Designing a nanobody against a VapC family toxin

The target is a VapC family toxin from a type II toxin-antitoxin system of Acidobacteriaceae: MKLLFDSHVILWTVYEPERLSPLVTELVTDEANELYVSLATVWELGNKAVVHRLPLAGSSVERMIERIEQLGVIFLPITRSEILASINLPHHHADPFDRVLIAQAQAHQLHLLTKDAHIARYDVPILWQ

The starting binder is a nanobody (VHH): QVQLQESGGGLEQPGGSLRLSCATSGVKYEINLMGWYRQAPGKQRELVATFIREKKKLYADFVEGRFTISRDNAKNTVYLQMNGLRPEDTAVYYCHAGEKGESPNSRVNYWGQGTQVTVSS

A model of the two together, with the target as the first chain:
Amino acid sequence: MKLLFDSHVILWTVYEPERLSPLVTELVTDEANELYVSLATVWELGNKAVVHRLPLAGSSVERMIERIEQLGVIFLPITRSEILASINLPHHHADPFDRVLIAQAQAHQLHLLTKDAHIARYDVPILWQ
Amino acid sequence: QVQLQESGGGLEQPGGSLRLSCATSGVKYEINLMGWYRQAPGKQRELVATFIREKKKLYADFVEGRFTISRDNAKNTVYLQMNGLRPEDTAVYYCHAGEKGESPNSRVNYWGQGTQVTVSS
């Protein structure tokens, strides 16, 4: 499968993998799956680290990126068409970072790893348990 | 039930070395997480190093290349080679295993009793 991380799931994976759900643990540890992280997620987490609302366990943003790279993920750049698609999404979810993830998951046919129930209202496959 | 037994802790001088071992027994299903955490007094438990995929290793930033995680699947044992020890490495070190069950919703986390590592200042 092609799996796109949301911000919470990628942080648990690289800092607290023992906290992953059983399903997400199987998906992430299976070498047959392709792992994707959006640059929108990197930007979101970098901004949160700057304002100290979500500490990165004493790490810098650069060290966080290095840990994510250790997973062998594919980083997704954000395209103009994906930004426009995110703007045009139905108004079920207001968070602009999550709206970009939804648009990218649709455009690239990715399964979104998220526990956010609001994302279930969009036409995107969601994996969580 | 999975049982984890740590060994190899002790008192060391700064710059010294220790090798921690964790023997695993009682595995009924598959272990898909296996690694080391540490906890200093008054601090939260933190990841030191783990296997997350069959070949992929994650190290905490404070490791800075000084520690190496390895495993011997024939002995069901995971190791942590600790070199260049510093006083801030003083903590109880715990072995961790995540065993998946028959279904994706039945994973259990197991922890060893811990082994004390003390690096004198």

The site is a mostly helical surface of the target, with nonpolar Val14, Pro17, Pro22, Leu35 and Leu71, polar Thr25 and Thr29, and acidic Glu18, Glu26 and Glu31. The binder meets it with its three CDR loops and part of its framework. Numbering is sequential along each chain and follows no antibody scheme. All structures and outcomes here are computed, and none is an experimental measurement. Each variant is compared with the parent sequence, meaning the best design so far.

What happens with Asn32→Ser in the binder's CDR1 and Ile52→Val in CDR2?

Result: The pair is predicted to be strongly damaging. In the parent sequence, Asn32 rests against target Thr29, and Ile52 against target Thr13 and Leu71. Shorter side chains may leave gaps, but the variant has no reliable pose to inspect.

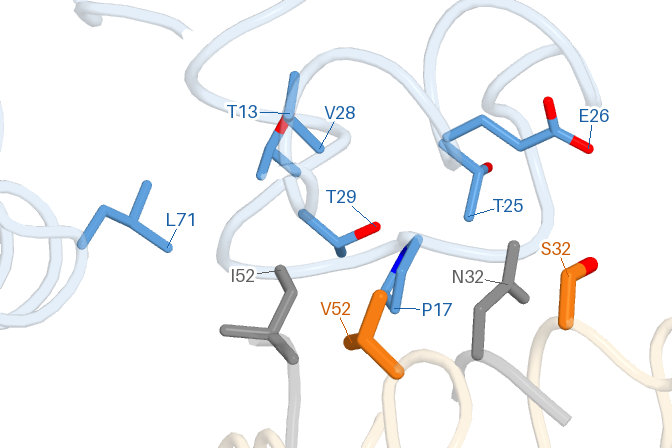
Ile52→Val and Asn32→Ser, with old side chains in gray, new ones in orange, and target residues including Thr13, Thr29 and Leu71 in blue. Each close-up shows one of several predicted models, with close polar atoms joined by dashes; the text follows the consensus of the predictions, so the two can differ.

How do Thr50→Asp in CDR2 and Lys100→Tyr in CDR3 fare?

Result: They are predicted to be very damaging. The parent's Lys100 forms a salt bridge with target Glu26, which tyrosine cannot do, while Thr50 grazes target Pro17, a poor partner for a charge. Either swap could be responsible, and the new pose is uncertain.

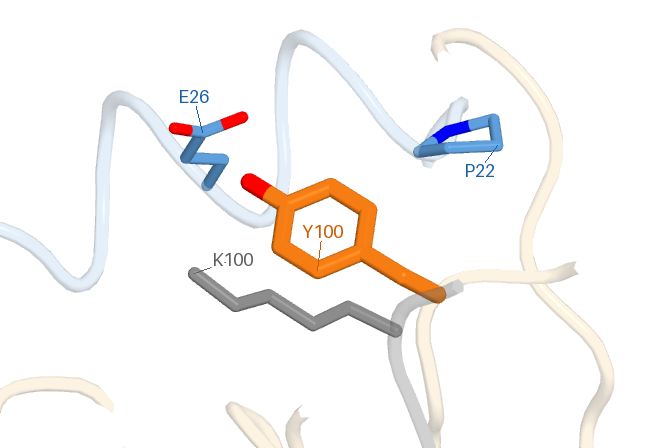
Lys100→Tyr beside target Pro22 and Glu26.

What follows from Arg53→Leu in CDR2 with Arg107→Gly in CDR3?

Result: This variant is predicted to be damaging. In the parent, Arg53 hydrogen-bonds to the target backbone at Val28, Asp30 and Asn33. Arg107 bonds to the backbone of target Glu18 and Leu20 and lies against Pro22 and Thr25. Neither replacement offers side-chain hydrogen bonds, and glycine presumably gives up the packing too, though no dependable pose emerges.

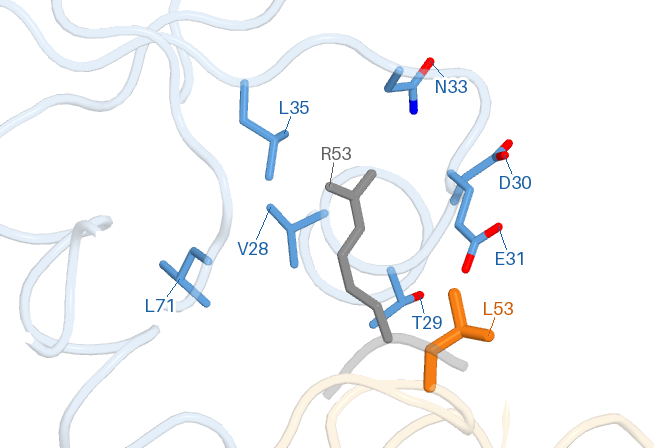
Arg53→Leu with target Val28, Asp30, Asn33 and their neighbours.

What about Lys56→Arg and Lys57→Thr, side by side in CDR2?

Result: Together they are predicted to be advantageous, and both enter the parent sequence. Binder position 56 still leans on target Leu71, and position 57 still only brushes target Gln70, so the contacts do not explain the gain.

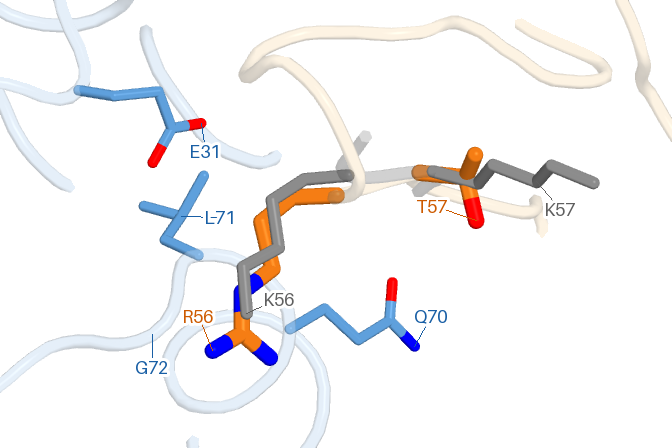
Lys56→Arg and Lys57→Thr near target Glu31, Gln70 and Leu71.

How does the binder respond to Arg53→Gly in CDR2 and Asn109→Gln in CDR3?

Result: The swaps are predicted to be advantageous and are carried forward. Gly53 gives up the arginine's hydrogen bonds and its salt bridge to target Glu31, but its neighbours find new contacts. Binder Lys55 meets target Glu31, Arg56 bonds to the backbone of target Val28, and Ile52 trades target Leu71 for Thr29. The longer Gln109 keeps a hydrogen bond to the backbone of target Glu18 and adds packing there. Glycine may let CDR2 settle differently, although the gain cannot be assigned to either swap.

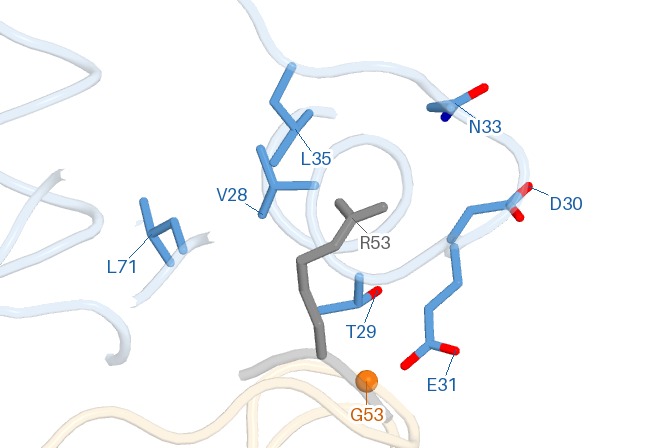
Arg53→Gly with target Val28, Thr29, Glu31 and nearby residues.

What comes of Glu54→Arg in CDR2 together with Arg107→Leu in CDR3?

Result: This combination is predicted to be advantageous and becomes the parent sequence. Binder position 54 keeps its backbone hydrogen bond to target Glu31, and reversing its charge adds a salt bridge and packing with that acid. Leu107 loses the arginine's bond to target Leu20 but still covers target Pro22 and Thr25, whose ring and methyl group suit a nonpolar side chain. It also reaches target Glu26 through packing and a backbone hydrogen bond. Elsewhere, binder Asn32 bonds to target Thr29, Leu33 moves from target Pro17 to Thr29, and framework Tyr37 bonds to the backbone of target Glu18.

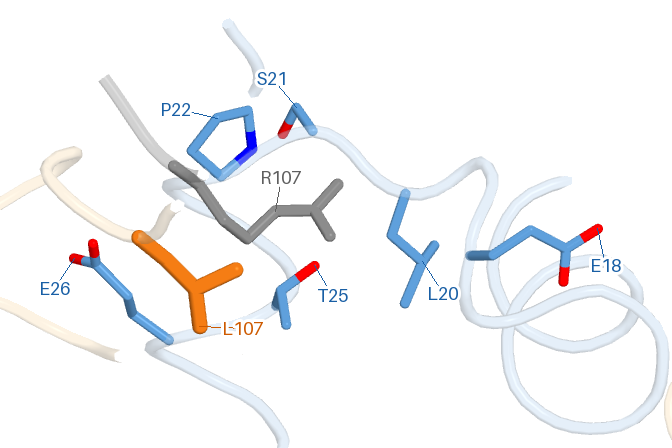
Arg107→Leu among target Leu20, Pro22, Thr25 and Glu26.

What is the effect of Tyr29→Gly in CDR1 and Gly98→Tyr in CDR3?

Result: The effect is predicted to be damaging. Binder position 29 has no lasting target contact in either form. Tyr98, unlike the glycine, bonds to the backbone of target Leu20 and touches Thr25. However, binder Leu33 leaves target Thr29, Ile52 leaves target Leu71 (which it touches again in this parent), and Tyr37 loses its bond to the target Glu18 backbone. New contacts can come at the expense of existing ones.

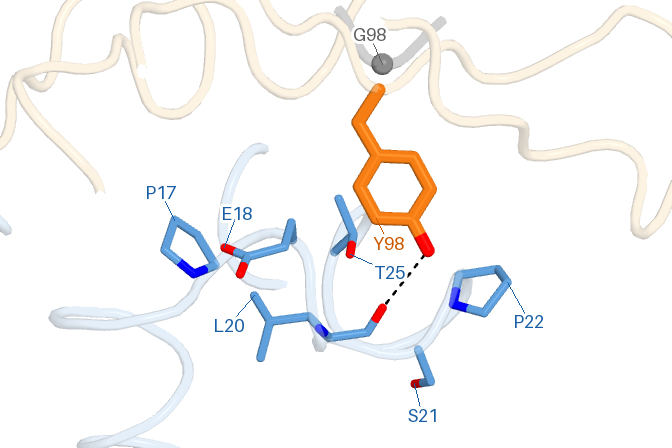
Gly98→Tyr near target Leu20, Pro22 and Thr25.

How do Ile52→Thr in CDR2 and Ser106→Pro in CDR3 turn out?

Result: They are predicted to be severely damaging. The parent's Ile52 sits among target Pro17, Thr29 and Leu71, and the backbone of its Ser106 bonds to target Glu26. Threonine offers less nonpolar surface, and proline lacks a backbone NH. Both are plausible causes, but the variant cannot be placed with confidence.

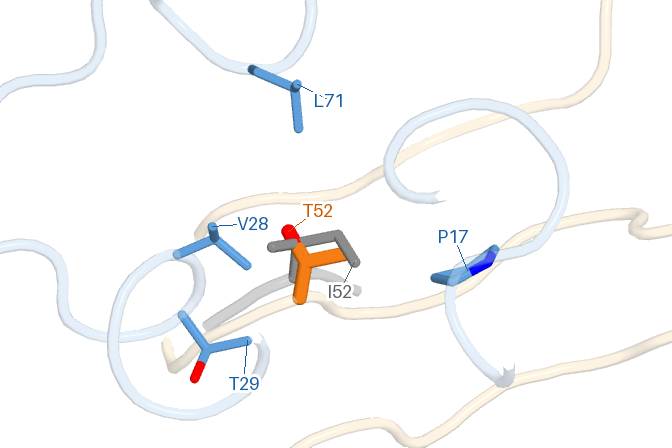
Ile52→Thr with target Pro17, Val28, Thr29 and Leu71.

What if Gly98→Tyr is paired with Leu107→Arg within CDR3?

Result: The pairing is predicted to be damaging. Tyr98 bonds to the backbone of target Leu20 and covers Pro22 and Thr25, while Arg107 keeps none of the leucine's contacts, including those with target Glu26. The two large side chains may compete for one patch.

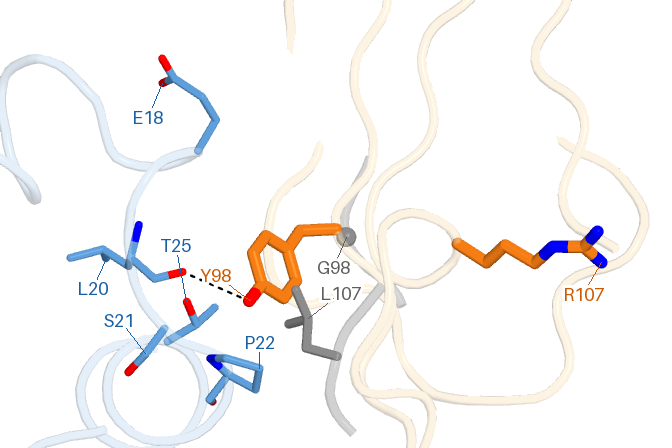
Leu107→Arg and Gly98→Tyr near target Leu20, Pro22 and Thr25, with the old binder laid onto the new pose.

What does Asn32→Asp in CDR1 do alongside Gly98→Tyr?

Result: This variant is predicted to be strongly damaging. Asp32 still touches target Thr29 but loses the hydrogen bond, perhaps because aspartate lacks the amide's donor group. Tyr98 gains contact with target Thr25, while binder Leu33 and Ile52 again part from target Thr29 and Leu71, respectively.

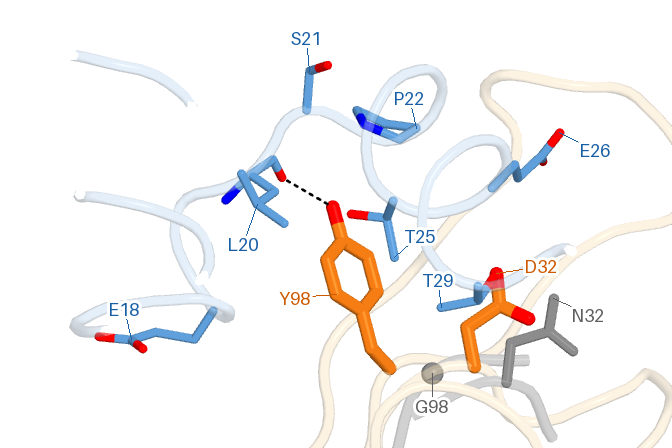
Asn32→Asp and Gly98→Tyr with target Thr25, Thr29 and nearby residues.

How does Lys55→Asp in CDR2 combine with Gly98→Tyr?

Result: The two are predicted to be damaging. Asp55 keeps the backbone hydrogen bond to target Glu31 but puts a negative charge beside it, which probably repels. Tyr98 reaches target Leu20 and Thr25, while binder Asn105 loses its bond to the backbone of target Leu23.

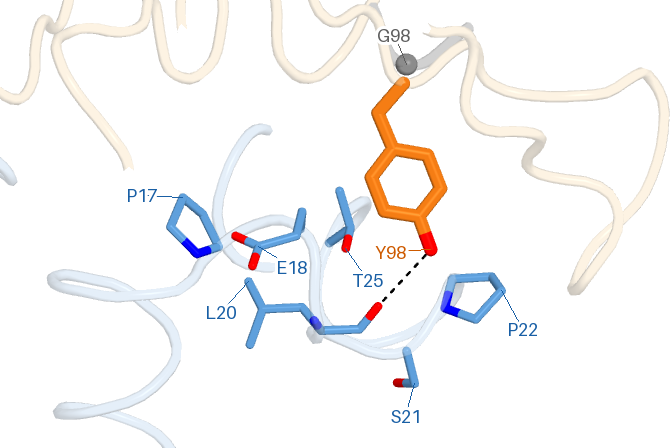
Gly98→Tyr beside target Pro17, Leu20 and Thr25.

What happens when Lys55→Asp accompanies Leu107→Arg?

Result: Here too the swaps are predicted to be damaging. Asp55 again sits near the like-charged target Glu31. Arg107 covers target Pro22 and Thr25 and bonds to the Leu20 backbone, but lacks the leucine's contacts with target Glu26. A new salt bridge from binder Lys100 to that glutamate apparently does not compensate.

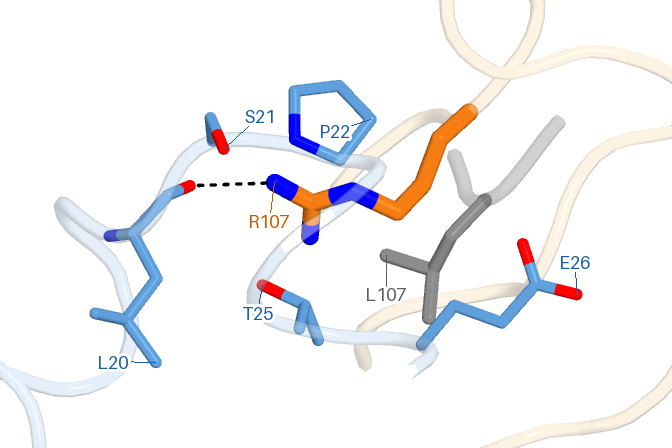
Leu107→Arg with target Leu20, Pro22, Thr25 and Glu26.

Where do Lys100→Asn and Asn105→Met in CDR3 leave the design?

Result: They are predicted to be highly damaging. In the parent, Lys100 lies along target Glu26, and Asn105 bonds to the backbone of target Leu23 and, through its own backbone, to Glu26. Both replacements only skim the target. Asparagine lacks lysine's reach and charge, and methionine has no amide, so the loop probably loses anchoring.

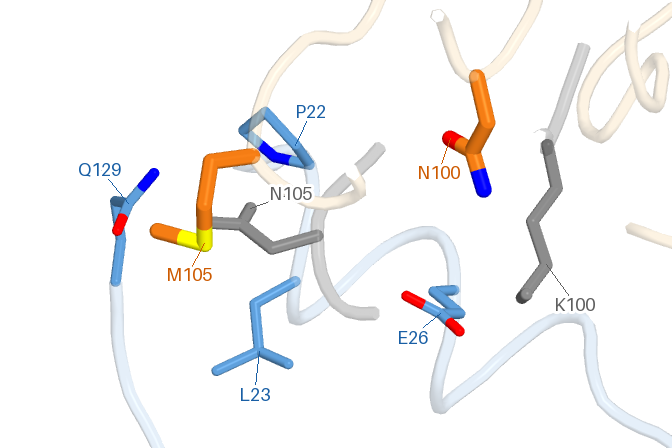
Asn105→Met and Lys100→Asn near target Pro22, Leu23, Glu26 and Gln129.

What do Gly53→Asn and Arg56→Leu do in CDR2?

Result: The variant is predicted to be damaging. Where glycine made little contact, Asn53 bonds to target Thr29 and the Thr25 backbone. Leu56 touches target Thr29 and Leu71 but cannot reproduce the arginine's hydrogen bonds to the backbone of target Val28 and Leu71. The pose shifts and binder Asn32 moves from target Thr29 to Thr25, so the cost may be spread across the interface.

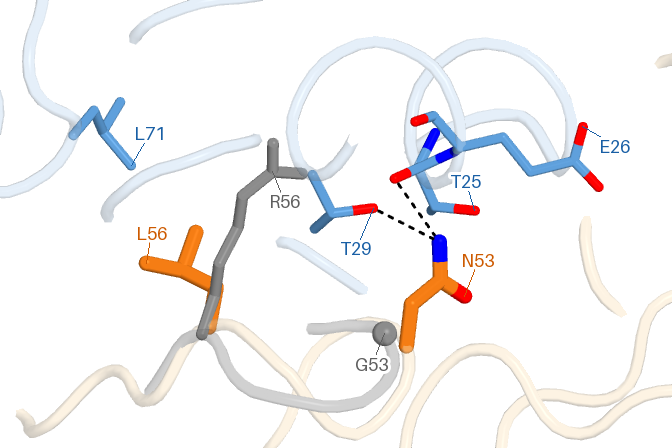
Arg56→Leu and Gly53→Asn near target Thr25, Thr29 and Leu71, with the old binder superimposed on the new pose.

How about Gly53→Tyr with Thr57→Asn in the same loop?

Result: This pair is predicted to be very damaging. Tyr53 finds no stable contact, and position 57 grazes target Gln70 as before. Binder Leu33, Tyr37 and Ile52 all lose contacts, which suggests that the swaps disturb how the binder sits.

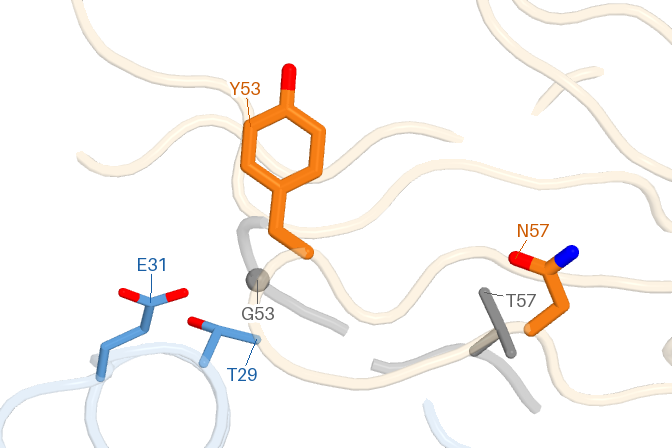
Gly53→Tyr and Thr57→Asn with target Thr29 and Glu31.

What follows from Ile52→Arg in CDR2 and Ser106→Arg in CDR3?

Result: The swaps are predicted to be severely damaging. A long, charged side chain probably fits poorly where Ile52 meets target Pro17, Thr29 and Leu71. Without a trustworthy pose, the fate of the backbone bond from binder position 106 to target Glu26 is unknown.

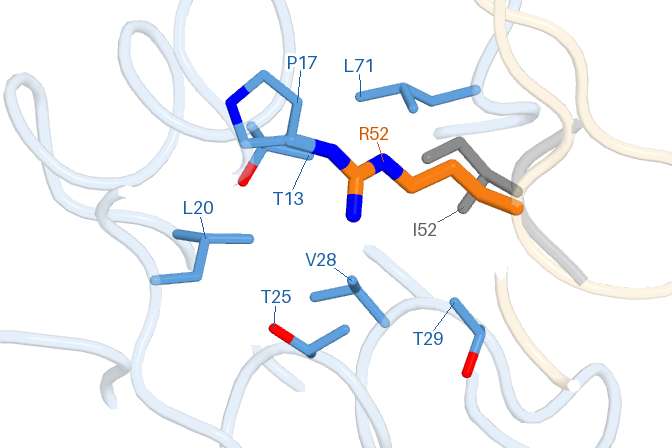
Ile52→Arg among target Pro17, Thr29, Leu71 and their neighbours.

How do Ser106→Glu and Leu107→Pro fare in CDR3?

Result: They are predicted to be damaging. Both positions lose their backbone hydrogen bonds to target Glu26. Pro107 retains only target Pro22, which Glu106 merely brushes. Proline's missing NH and an added acid near an acidic surface may both contribute.

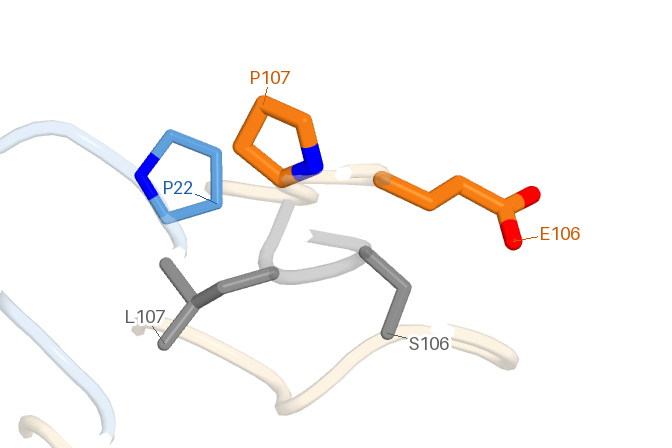
Leu107→Pro and Ser106→Glu beside target Pro22, with the old binder overlaid on the new pose.

The best design overall carries Arg53→Gly, Glu54→Arg, Lys56→Arg, Lys57→Thr, Arg107→Leu and Asn109→Gln. Together these are predicted to be strongly advantageous over the start, and the modelled interface is moderately confident.

Its sequence is: QVQLQESGGGLEQPGGSLRLSCATSGVKYEINLMGWYRQAPGKQRELVATFIGRKRTLYADFVEGRFTISRDNAKNTVYLQMNGLRPEDTAVYYCHAGEKGESPNSLVQYWGQGTQVTVSS

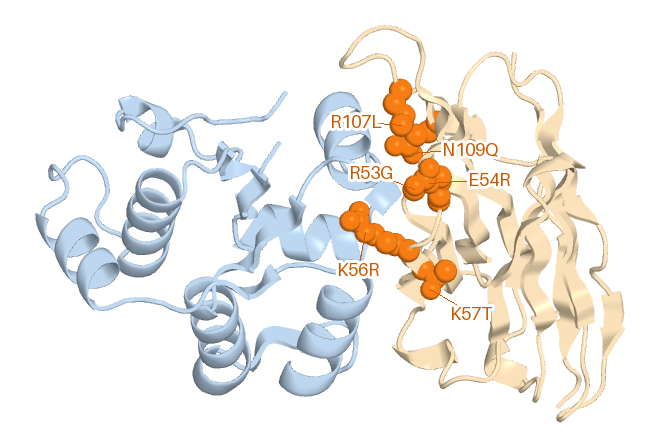
The whole final complex, with the target in pale blue, the binder in pale orange and side chains that differ from the start as orange spheres.

What does this target want from a binder? Every variant changes two residues, so preferences at single positions are inferences. In CDR2, the predictions favor nonpolar Ile52 against target Pro17, Thr29 and Leu71, followed by glycine at 53. They favor positive side chains at 54 and 55 near target Glu31, and an arginine at 56 that can reach the target backbone. In CDR1, they favor the amide of Asn32 and the nonpolar Leu33 on target Thr29.

In CDR3, the predictions favor Lys100 along target Glu26, Asn105 at target Leu23, and Leu107 over target Pro22 and Thr25, with the backbone of binder positions 105 to 107 bonding to target Glu26. Binder Gln109 joins Tyr37, His96 and Trp111 around target Glu18. Those last three are never varied, nor are binder Leu47, Leu58, Tyr59 and Asp61, which complete the interface.

The predictions disfavor variants with acids at binder positions 32, 50, 55 or 106, smaller or charged residues at 52, tyrosine at 53, or proline at 106 or 107. Every variant with Tyr98 also falls behind despite that residue's new contacts, so a contact gained is best judged alongside what the rest of the interface loses.